The starting design is a nanobody modelled against a DUF7574 domain-containing protein from an unclassified Caudoviricetes virus. It sits with all three CDR loops on the target, touching both strands and loops.

Target sequence: MALVTKFNYETMTNEAVPGTEDFIAVHDFYGGGYDWSSFHAYYSPSARRFFWYTDSGCSCYGPMESVDSIGDFEVGSREDLIRAWNAWAVVTRDYDVTLDEKISGALEIRRFKEAA

Starting nanobody: EVQLQESGGGLVQAGGSLRLSCAASGSTSRIYRTGWYRQAPGKQREVVAVINAGGKTGYVDSVKGRFTISRDNAKNTVYLQMNSLKPEDTAVYYCNVPTGVTPDDEEWGKGTLVTVSS

Residues are numbered sequentially along each chain, not by an antibody scheme. In CDR1, Arg30 lies against the target's Tyr30, Tyr32 against its Tyr61–Pro63 loop, and Arg33 against its Phe7. CDR2 meets the target's Phe7, Tyr9, Met12 and Cys60, with framework Val47 also on Met12. CDR3 reaches the target's Met1, Leu3, Thr5, Pro63 and Met64.

All structures and outcomes here are computed, and none is measured. Each variant is built on the best design so far, the incumbent, and ranked against it.

## Variant 1: positions 32 and 101

Alanine goes in place of both Tyr32, which rests on the target's Tyr61, Gly62 and Pro63, and CDR3's Val101, which meets its Pro63 and Met64. The variant ranks worse, and no reliable binding mode emerges. Trimming both side chains probably removes too much nonpolar cover from this target loop.

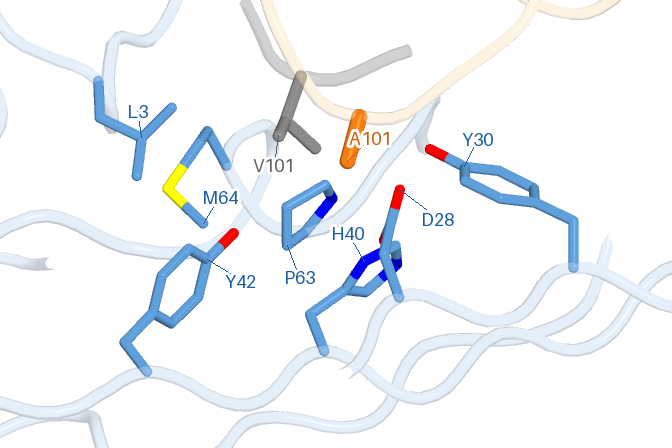
Alanine in place of Val101 near the target's Pro63 and Met64, with the old side chain gray, the new one orange and target residues blue. Only one of the repeated predictions is pictured each time, with dashes for its possible hydrogen bonds; the description keeps to bonds found in a majority of the models.

## Variant 2: positions 31 and 104

This variant has valine in place of Ile31 and glycine in place of Asp104, which only graze the target's Ser59 and Met1, respectively. The ranking hardly moves. Val31 still brushes Ser59, Gly104 has no consistent partner, and the binder's Asp105 now lies near the target's like-charged Asp28. Both mutated positions seem peripheral.

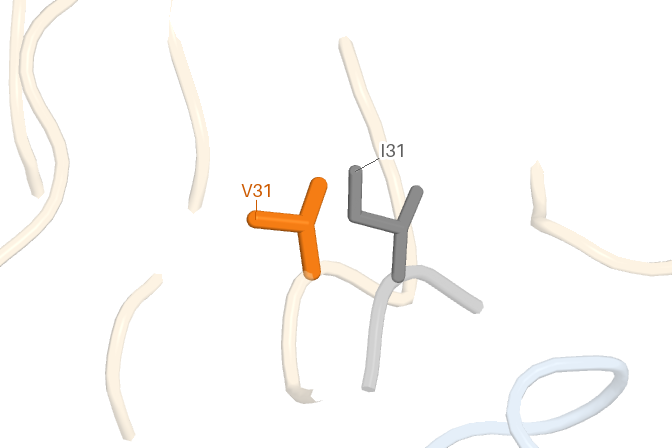
Valine in place of Ile31, with no target residue close enough to be drawn.

## Variant 3: position 59

CDR2 receives leucine in place of Tyr59, a residue at the fringe of the target's Met12. The variant ranks level with the incumbent. Leucine makes the same faint contact, suggesting that the ring and hydroxyl add little here.

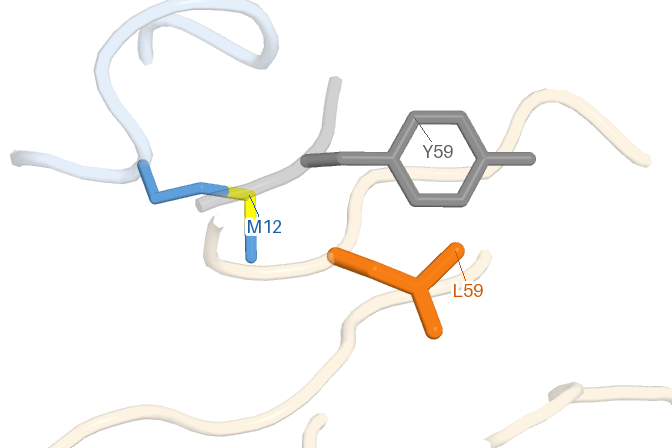
Leucine in place of Tyr59, beside the target's Met12.

## Variant 4: positions 33 and 102

The mutations are aspartate in place of Arg33, which lies on the target's Phe7, and isoleucine in place of Thr102, which lies on its Leu3. Together they rank worse, leaving the nanobody's placement uncertain. A short carboxylate is a poor substitute for arginine against an aromatic ring, though the isoleucine may contribute too.

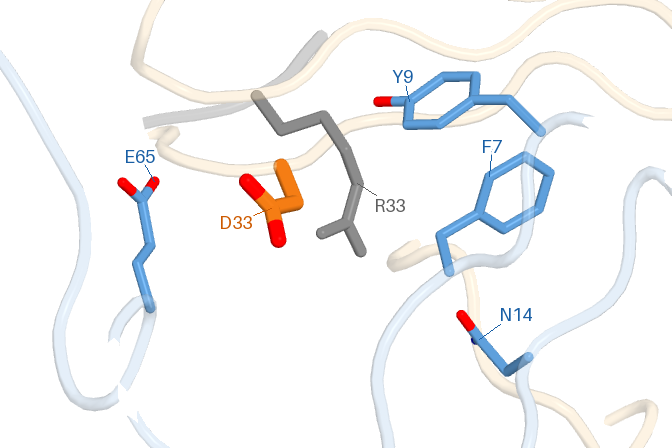
Aspartate in place of Arg33, with the target's Phe7, Tyr9, Asn14 and Glu65.

## Variant 5: positions 29 and 58

Here the binder has alanine in place of Ser29, which skims the target's Gly33, Tyr34 and Ser59, and isoleucine in place of Gly58, which skims its Tyr9 and Met12. This ranks worse and yields no trustworthy complex. Glycine permits tight spacing and unusual backbone angles, and a branched side chain may upset either.

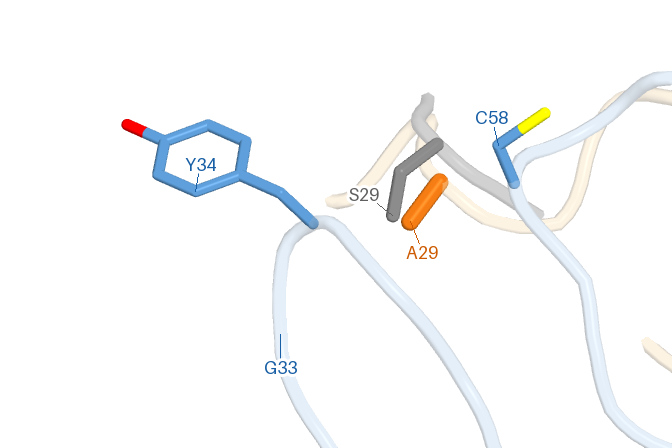
Alanine in place of Ser29, laid onto the earlier design's pose near the target's Gly33, Tyr34 and Cys58.

## Variant 6: positions 53 and 102

Glutamate goes in place of both Ala53, which touches the target's Cys60, and Thr102, which touches its Leu3. The variant ranks worse, without a dependable pose. Both charges land at nonpolar contacts on an acidic target, so either could be unwelcome.

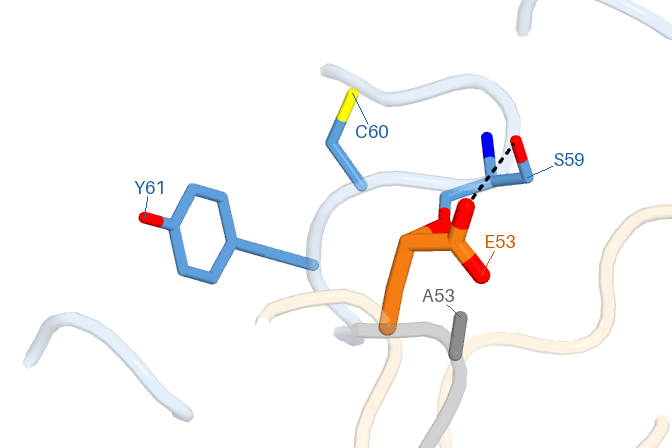
Glutamate in place of Ala53, with the target's Ser59, Cys60 and Tyr61.

## Variant 7: positions 29, 57 and 59

This variant combines arginine in place of Ser29, asparagine in place of Thr57 and leucine in place of Tyr59. The old residues touch the target only lightly: the first at Gly33, Tyr34 and Ser59, the second at Tyr9, the third at Met12.

It ranks better, and all three mutations pass into the new incumbent. Arg29 settles against the target's Gly33, while the other two remain marginal. The binder's Tyr32 loses the target's Tyr61, and Val101 loses its Met64. Arginine's longer reach is a plausible explanation, but its effect is not isolated.

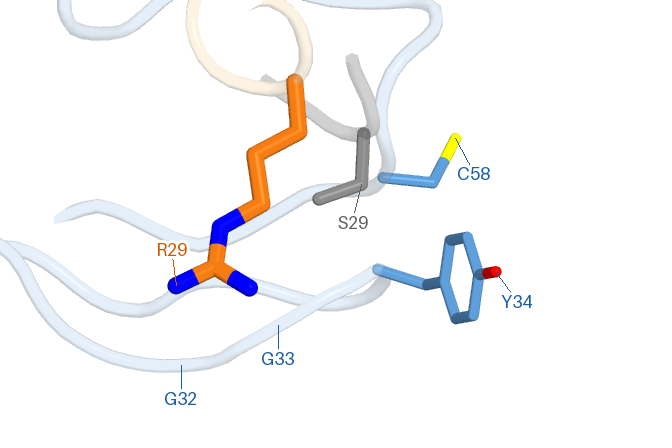
Arginine in place of Ser29, with the target's Gly32, Gly33, Tyr34 and Cys58.

## Variant 8: positions 101 and 102

CDR3 takes serine in place of Val101, now just brushing the target's Leu3 and Asp28, and tyrosine in place of Thr102, which rests on Leu3. The pair ranks better and is carried forward.

Ser101 hydrogen-bonds to the target's Asp28 and His40, while Tyr102 spreads across its Leu3, Ala25, Asp28 and Tyr42. CDR1 gains as well: Arg29 meets the target's Tyr34, Arg30 bonds to its Gly32 backbone, and Tyr32 regains its Tyr61. A small hydroxyl for the polar groups and a broad ring for the adjoining surface both make sense, and the credit cannot be divided.

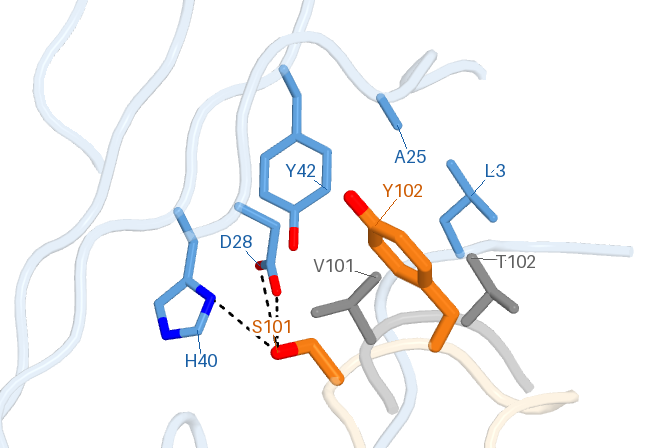
Serine in place of Val101 and tyrosine in place of Thr102, with the target's Leu3, Ala25, Asp28, His40 and Tyr42.

## Variant 9: position 30

The single mutation is proline in place of Arg30, which lies along the target's Tyr30 and hydrogen-bonds to its Gly32 backbone. Proline ranks better and joins the incumbent.

It nestles against the target's Tyr34, Trp36 and Ser59, and the binder's Arg29 shifts from the target's Tyr34 to its Tyr30. The binder's Gly54 loses a backbone hydrogen bond to the target's Cys60. Proline fits well against aromatic rings and may stiffen CDR1, apparently outweighing the lost bonds.

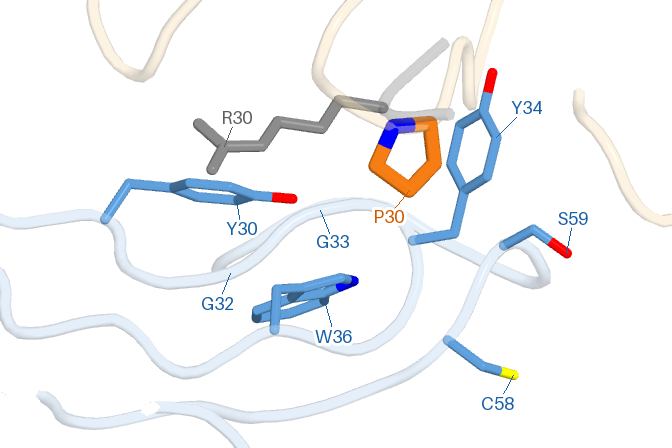
Proline in place of Arg30, with the target's Tyr30, Gly32, Tyr34, Trp36 and Ser59.

## Variant 10: positions 56 and 102

The binder gets isoleucine in place of Lys56, which leans on the target's Tyr9, and lysine in place of Tyr102, which covers its Leu3, Ala25 and Asp28. The result ranks worse. Ile56 keeps its partner, but Lys102 merely grazes Leu3, and Ser101 loses its bond to the target's His40. The missing ring is the likelier cause, even with a positive charge offered to the target's Asp28.

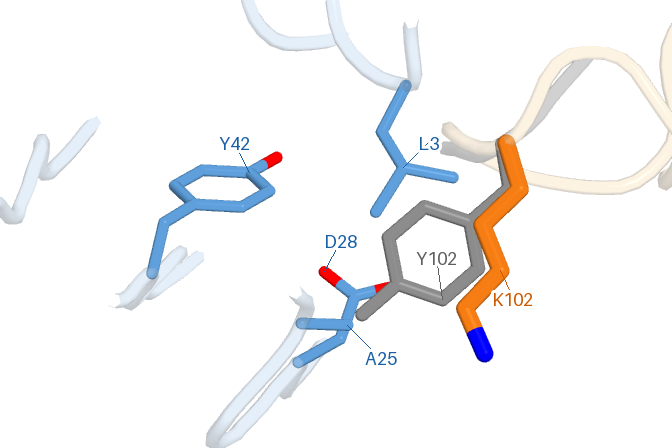
Lysine in place of Tyr102, with the target's Leu3, Ala25, Asp28 and Tyr42.

## Variant 11: position 50

CDR2 has glutamate in place of Val50, which sits among the target's Phe7, Tyr9 and Met12. The ranking is essentially unchanged, so the incumbent stays. Glu50 keeps all three partners, though the binder's Tyr32 loses contact with the target's Glu65. Glutamate's methylene groups may supply the packing while its charge stays exposed.

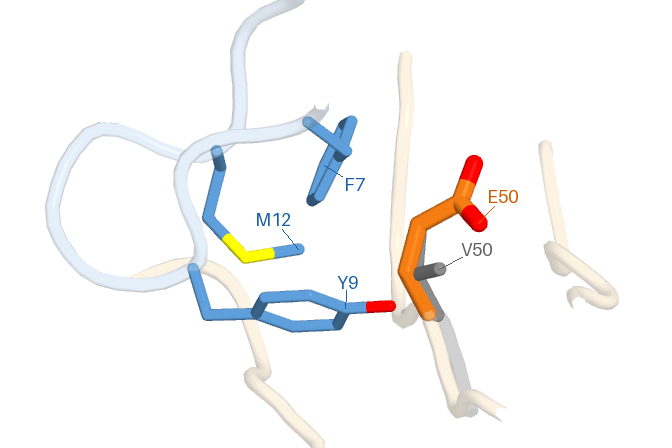
Glutamate in place of Val50, with the target's Phe7, Tyr9 and Met12.

## Variant 12: positions 51, 58 and 101

The mutations are leucine in place of Ile51, phenylalanine in place of Gly58 and lysine in place of Ser101. Ile51 brushes the target's Tyr9, Gly58 brushes its Tyr9 and Met12, and Ser101 bonds to its Asp28 and His40. This combination ranks far worse, with no credible docking arrangement. Large side chains at two formerly small positions could crowd the interface, though no single culprit can be named.

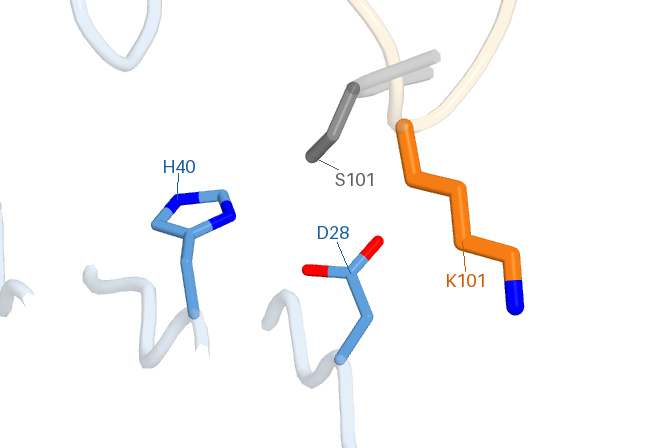
Lysine in place of Ser101, with the target's Asp28 and His40.

## Variant 13: positions 29 and 59

Tyrosine goes in place of both Arg29, which lies on the target's Tyr30, and Leu59, at the edge of its Met12. The variant ranks about even and is not kept. Tyr29 touches the target's Tyr30 and Pro63, and Tyr59 stays marginal. The binder's Pro30 trades the target's Tyr34 for Tyr30, and Ser101 loses its His40 bond. A positive charge at position 29 therefore seems dispensable if a ring takes over.

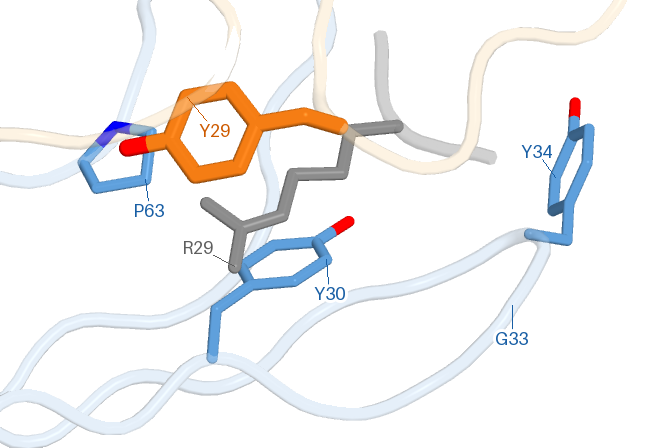
Tyrosine in place of Arg29, with the target's Tyr30, Gly33, Tyr34 and Pro63.

## Variant 14: positions 29 and 58

Here lysine stands in place of Arg29, the partner of the target's Tyr30, and histidine in place of Gly58, which skims its Tyr9 and Met12. The variant ranks far worse.

Lys29 stays on the target's Tyr30 and bonds to its backbone, while His58 meets its Met12 and bonds to its Glu10 backbone. The target's Tyr9 exchanges the binder's Lys56 for Arg33 and Asn52. These contacts do not explain the drop, but every variant replacing Gly58 has ranked worse, always alongside other mutations.

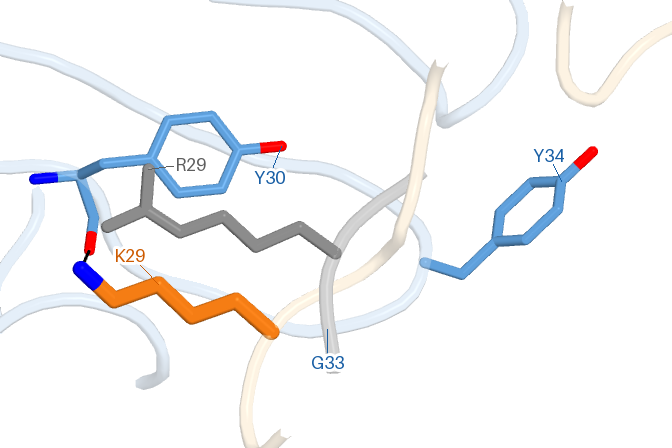
Lysine in place of Arg29, with the target's Tyr30, Gly33 and Tyr34.

## Variant 15: positions 30, 52 and 53

This variant puts glutamate in place of Pro30 and serine in place of both Asn52 and Ala53. Pro30 fits against the target's Tyr34, Trp36 and Ser59, Asn52 grazes its Tyr9, and Ala53 touches its Cys60. It ranks worse. Ser52 stays marginal and Ser53 bonds to the backbone of the target's Ser59 and Cys60, but Glu30 makes only slight contact with its Tyr30. Losing proline's packing probably costs more than the new bonds return.

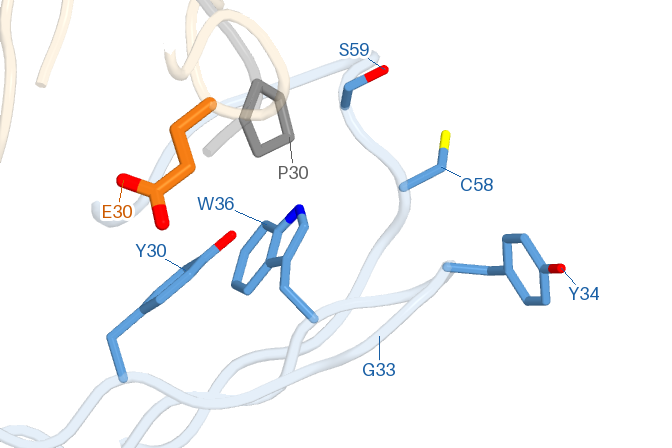
Glutamate in place of Pro30, with the target's Tyr30, Tyr34, Trp36 and Ser59.

## Variant 16: position 29

Glutamate in place of Arg29 reverses the charge beside the target's Tyr30. The mutation ranks worse. Glu29 still lies on that ring, and the binder's Gly54 regains its backbone bond to the target's Cys60, while Tyr32 loses the target's Glu65. A carboxylate likely suits an aromatic face less well than arginine does, especially on an acidic target.

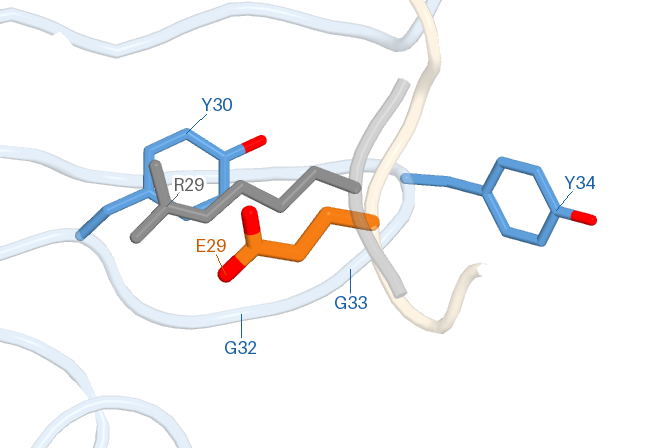
Glutamate in place of Arg29, with the target's Tyr30, Gly32, Gly33 and Tyr34.

## Variant 17: position 29

Next comes isoleucine in place of Arg29, again at the target's Tyr30. The variant ranks worse. Ile29 keeps the contact, but the binder's Pro30 loses the target's Tyr34. Hydrophobicity alone seems insufficient: arginine and tyrosine both offer a large, flat group that isoleucine lacks.

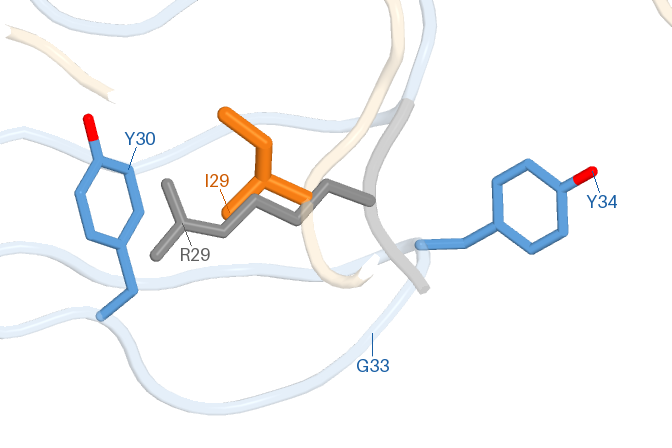
Isoleucine in place of Arg29, with the target's Tyr30, Gly33 and Tyr34.

## Variant 18: positions 29 and 102

The binder carries glutamine in place of Arg29, which rests on the target's Tyr30, and leucine in place of Tyr102, which spans its Leu3, Ala25 and Asp28. The pair ranks far worse. Gln29 stays on Tyr30, but Leu102 only skims Ala25, and the binder's Asp105 comes near the target's like-charged Asp28. Leucine apparently cannot cover what the ring did, and losing arginine may add to the cost.

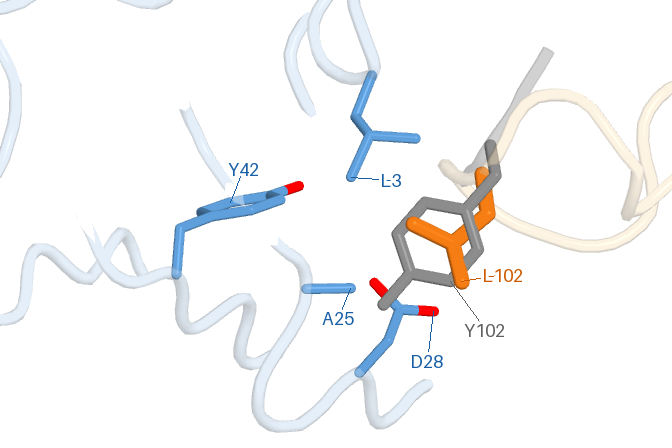
Leucine in place of Tyr102, with the target's Leu3, Ala25, Asp28 and Tyr42.

## Variant 19: positions 32 and 50

This variant has phenylalanine in place of Tyr32, which contacts the target's Tyr61, Gly62, Pro63 and Glu65, and glutamate in place of Val50, amid its Phe7, Tyr9 and Met12. It ranks better, and both mutations are kept.

Phe32 holds the target's Tyr61–Pro63 stretch and, leaving Glu65, adds its Tyr30, Trp36 and Ser59. Glu50 keeps valine's partners. The binder's Pro30 gives up the target's Trp36, and Ser101 its His40. Since Glu50 alone made no clear difference, phenylalanine probably drives the gain: without a hydroxyl, the ring may settle further into the aromatic cluster.

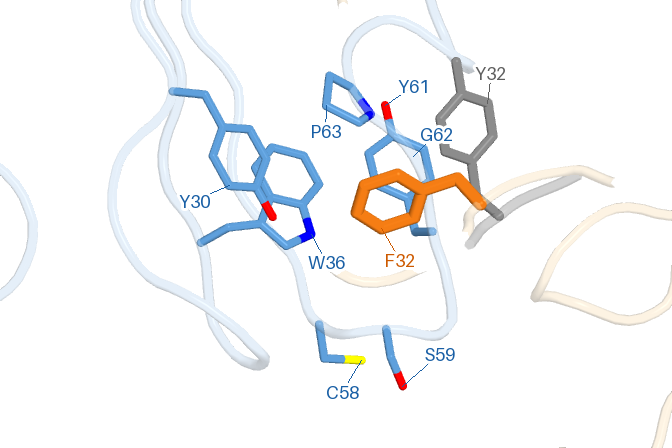
Phenylalanine in place of Tyr32, with the target's Tyr30, Trp36, Ser59, Tyr61, Gly62 and Pro63.

## The final design

Variant 19 is the overall best. It ranks far better than the start, and its interface is predicted with confidence. It carries Arg29, Pro30, Phe32, Glu50, Asn57, Leu59, Ser101 and Tyr102.

Final nanobody: EVQLQESGGGLVQAGGSLRLSCAASGSTRPIFRTGWYRQAPGKQREVVAEINAGGKNGLVDSVKGRFTISRDNAKNTVYLQMNSLKPEDTAVYYCNVPTGSYPDDEEWGKGTLVTVSS

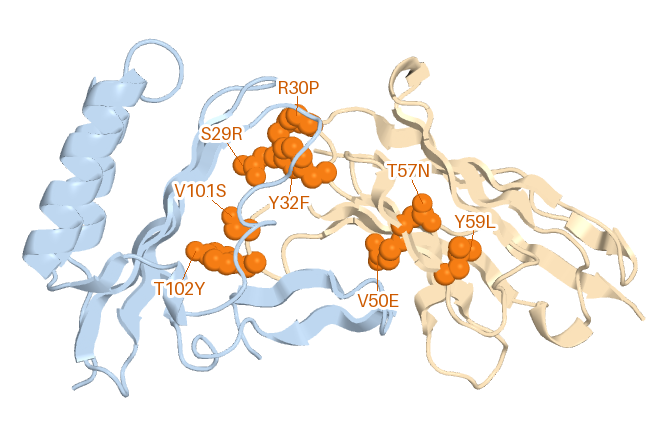
The whole final complex, with the target pale blue, the binder pale orange and side chains that differ from the start as orange spheres.

## What this target wants from a binder

In CDR1, the predictions favor close packing against the target's aromatic residues. That means arginine, or perhaps tyrosine, at binder position 29 against the target's Tyr30, proline at 30 beside its Gly33 and Ser59, and phenylalanine at 32 among its Tyr30, Trp36 and Tyr61–Pro63 loop. In CDR3, they favor a pairing: serine at 101 to bond with the target's Asp28, and tyrosine at 102 to cover its Leu3, Ala25 and Asp28.

The binder's Arg33, Val47, Lys56 and Val60 meet the target's Phe7, Tyr9 and Met12 patch, where position 50 accepts valine or glutamate. The binder's Ala53 and Gly54 hold the target's Cys60. Binder positions 31, 59 and 104 appear tolerant of the mutations tried.

The predictions disfavor glutamate or isoleucine at position 29. On weaker evidence from combined mutations, they also argue against bulk at 58, acidic residues at 30, 33 or 53, lysine at 101, and giving up the ring at 32 or 102. Overall, well-fitted rings seem to matter more to predicted binding than additional hydrogen bonds do.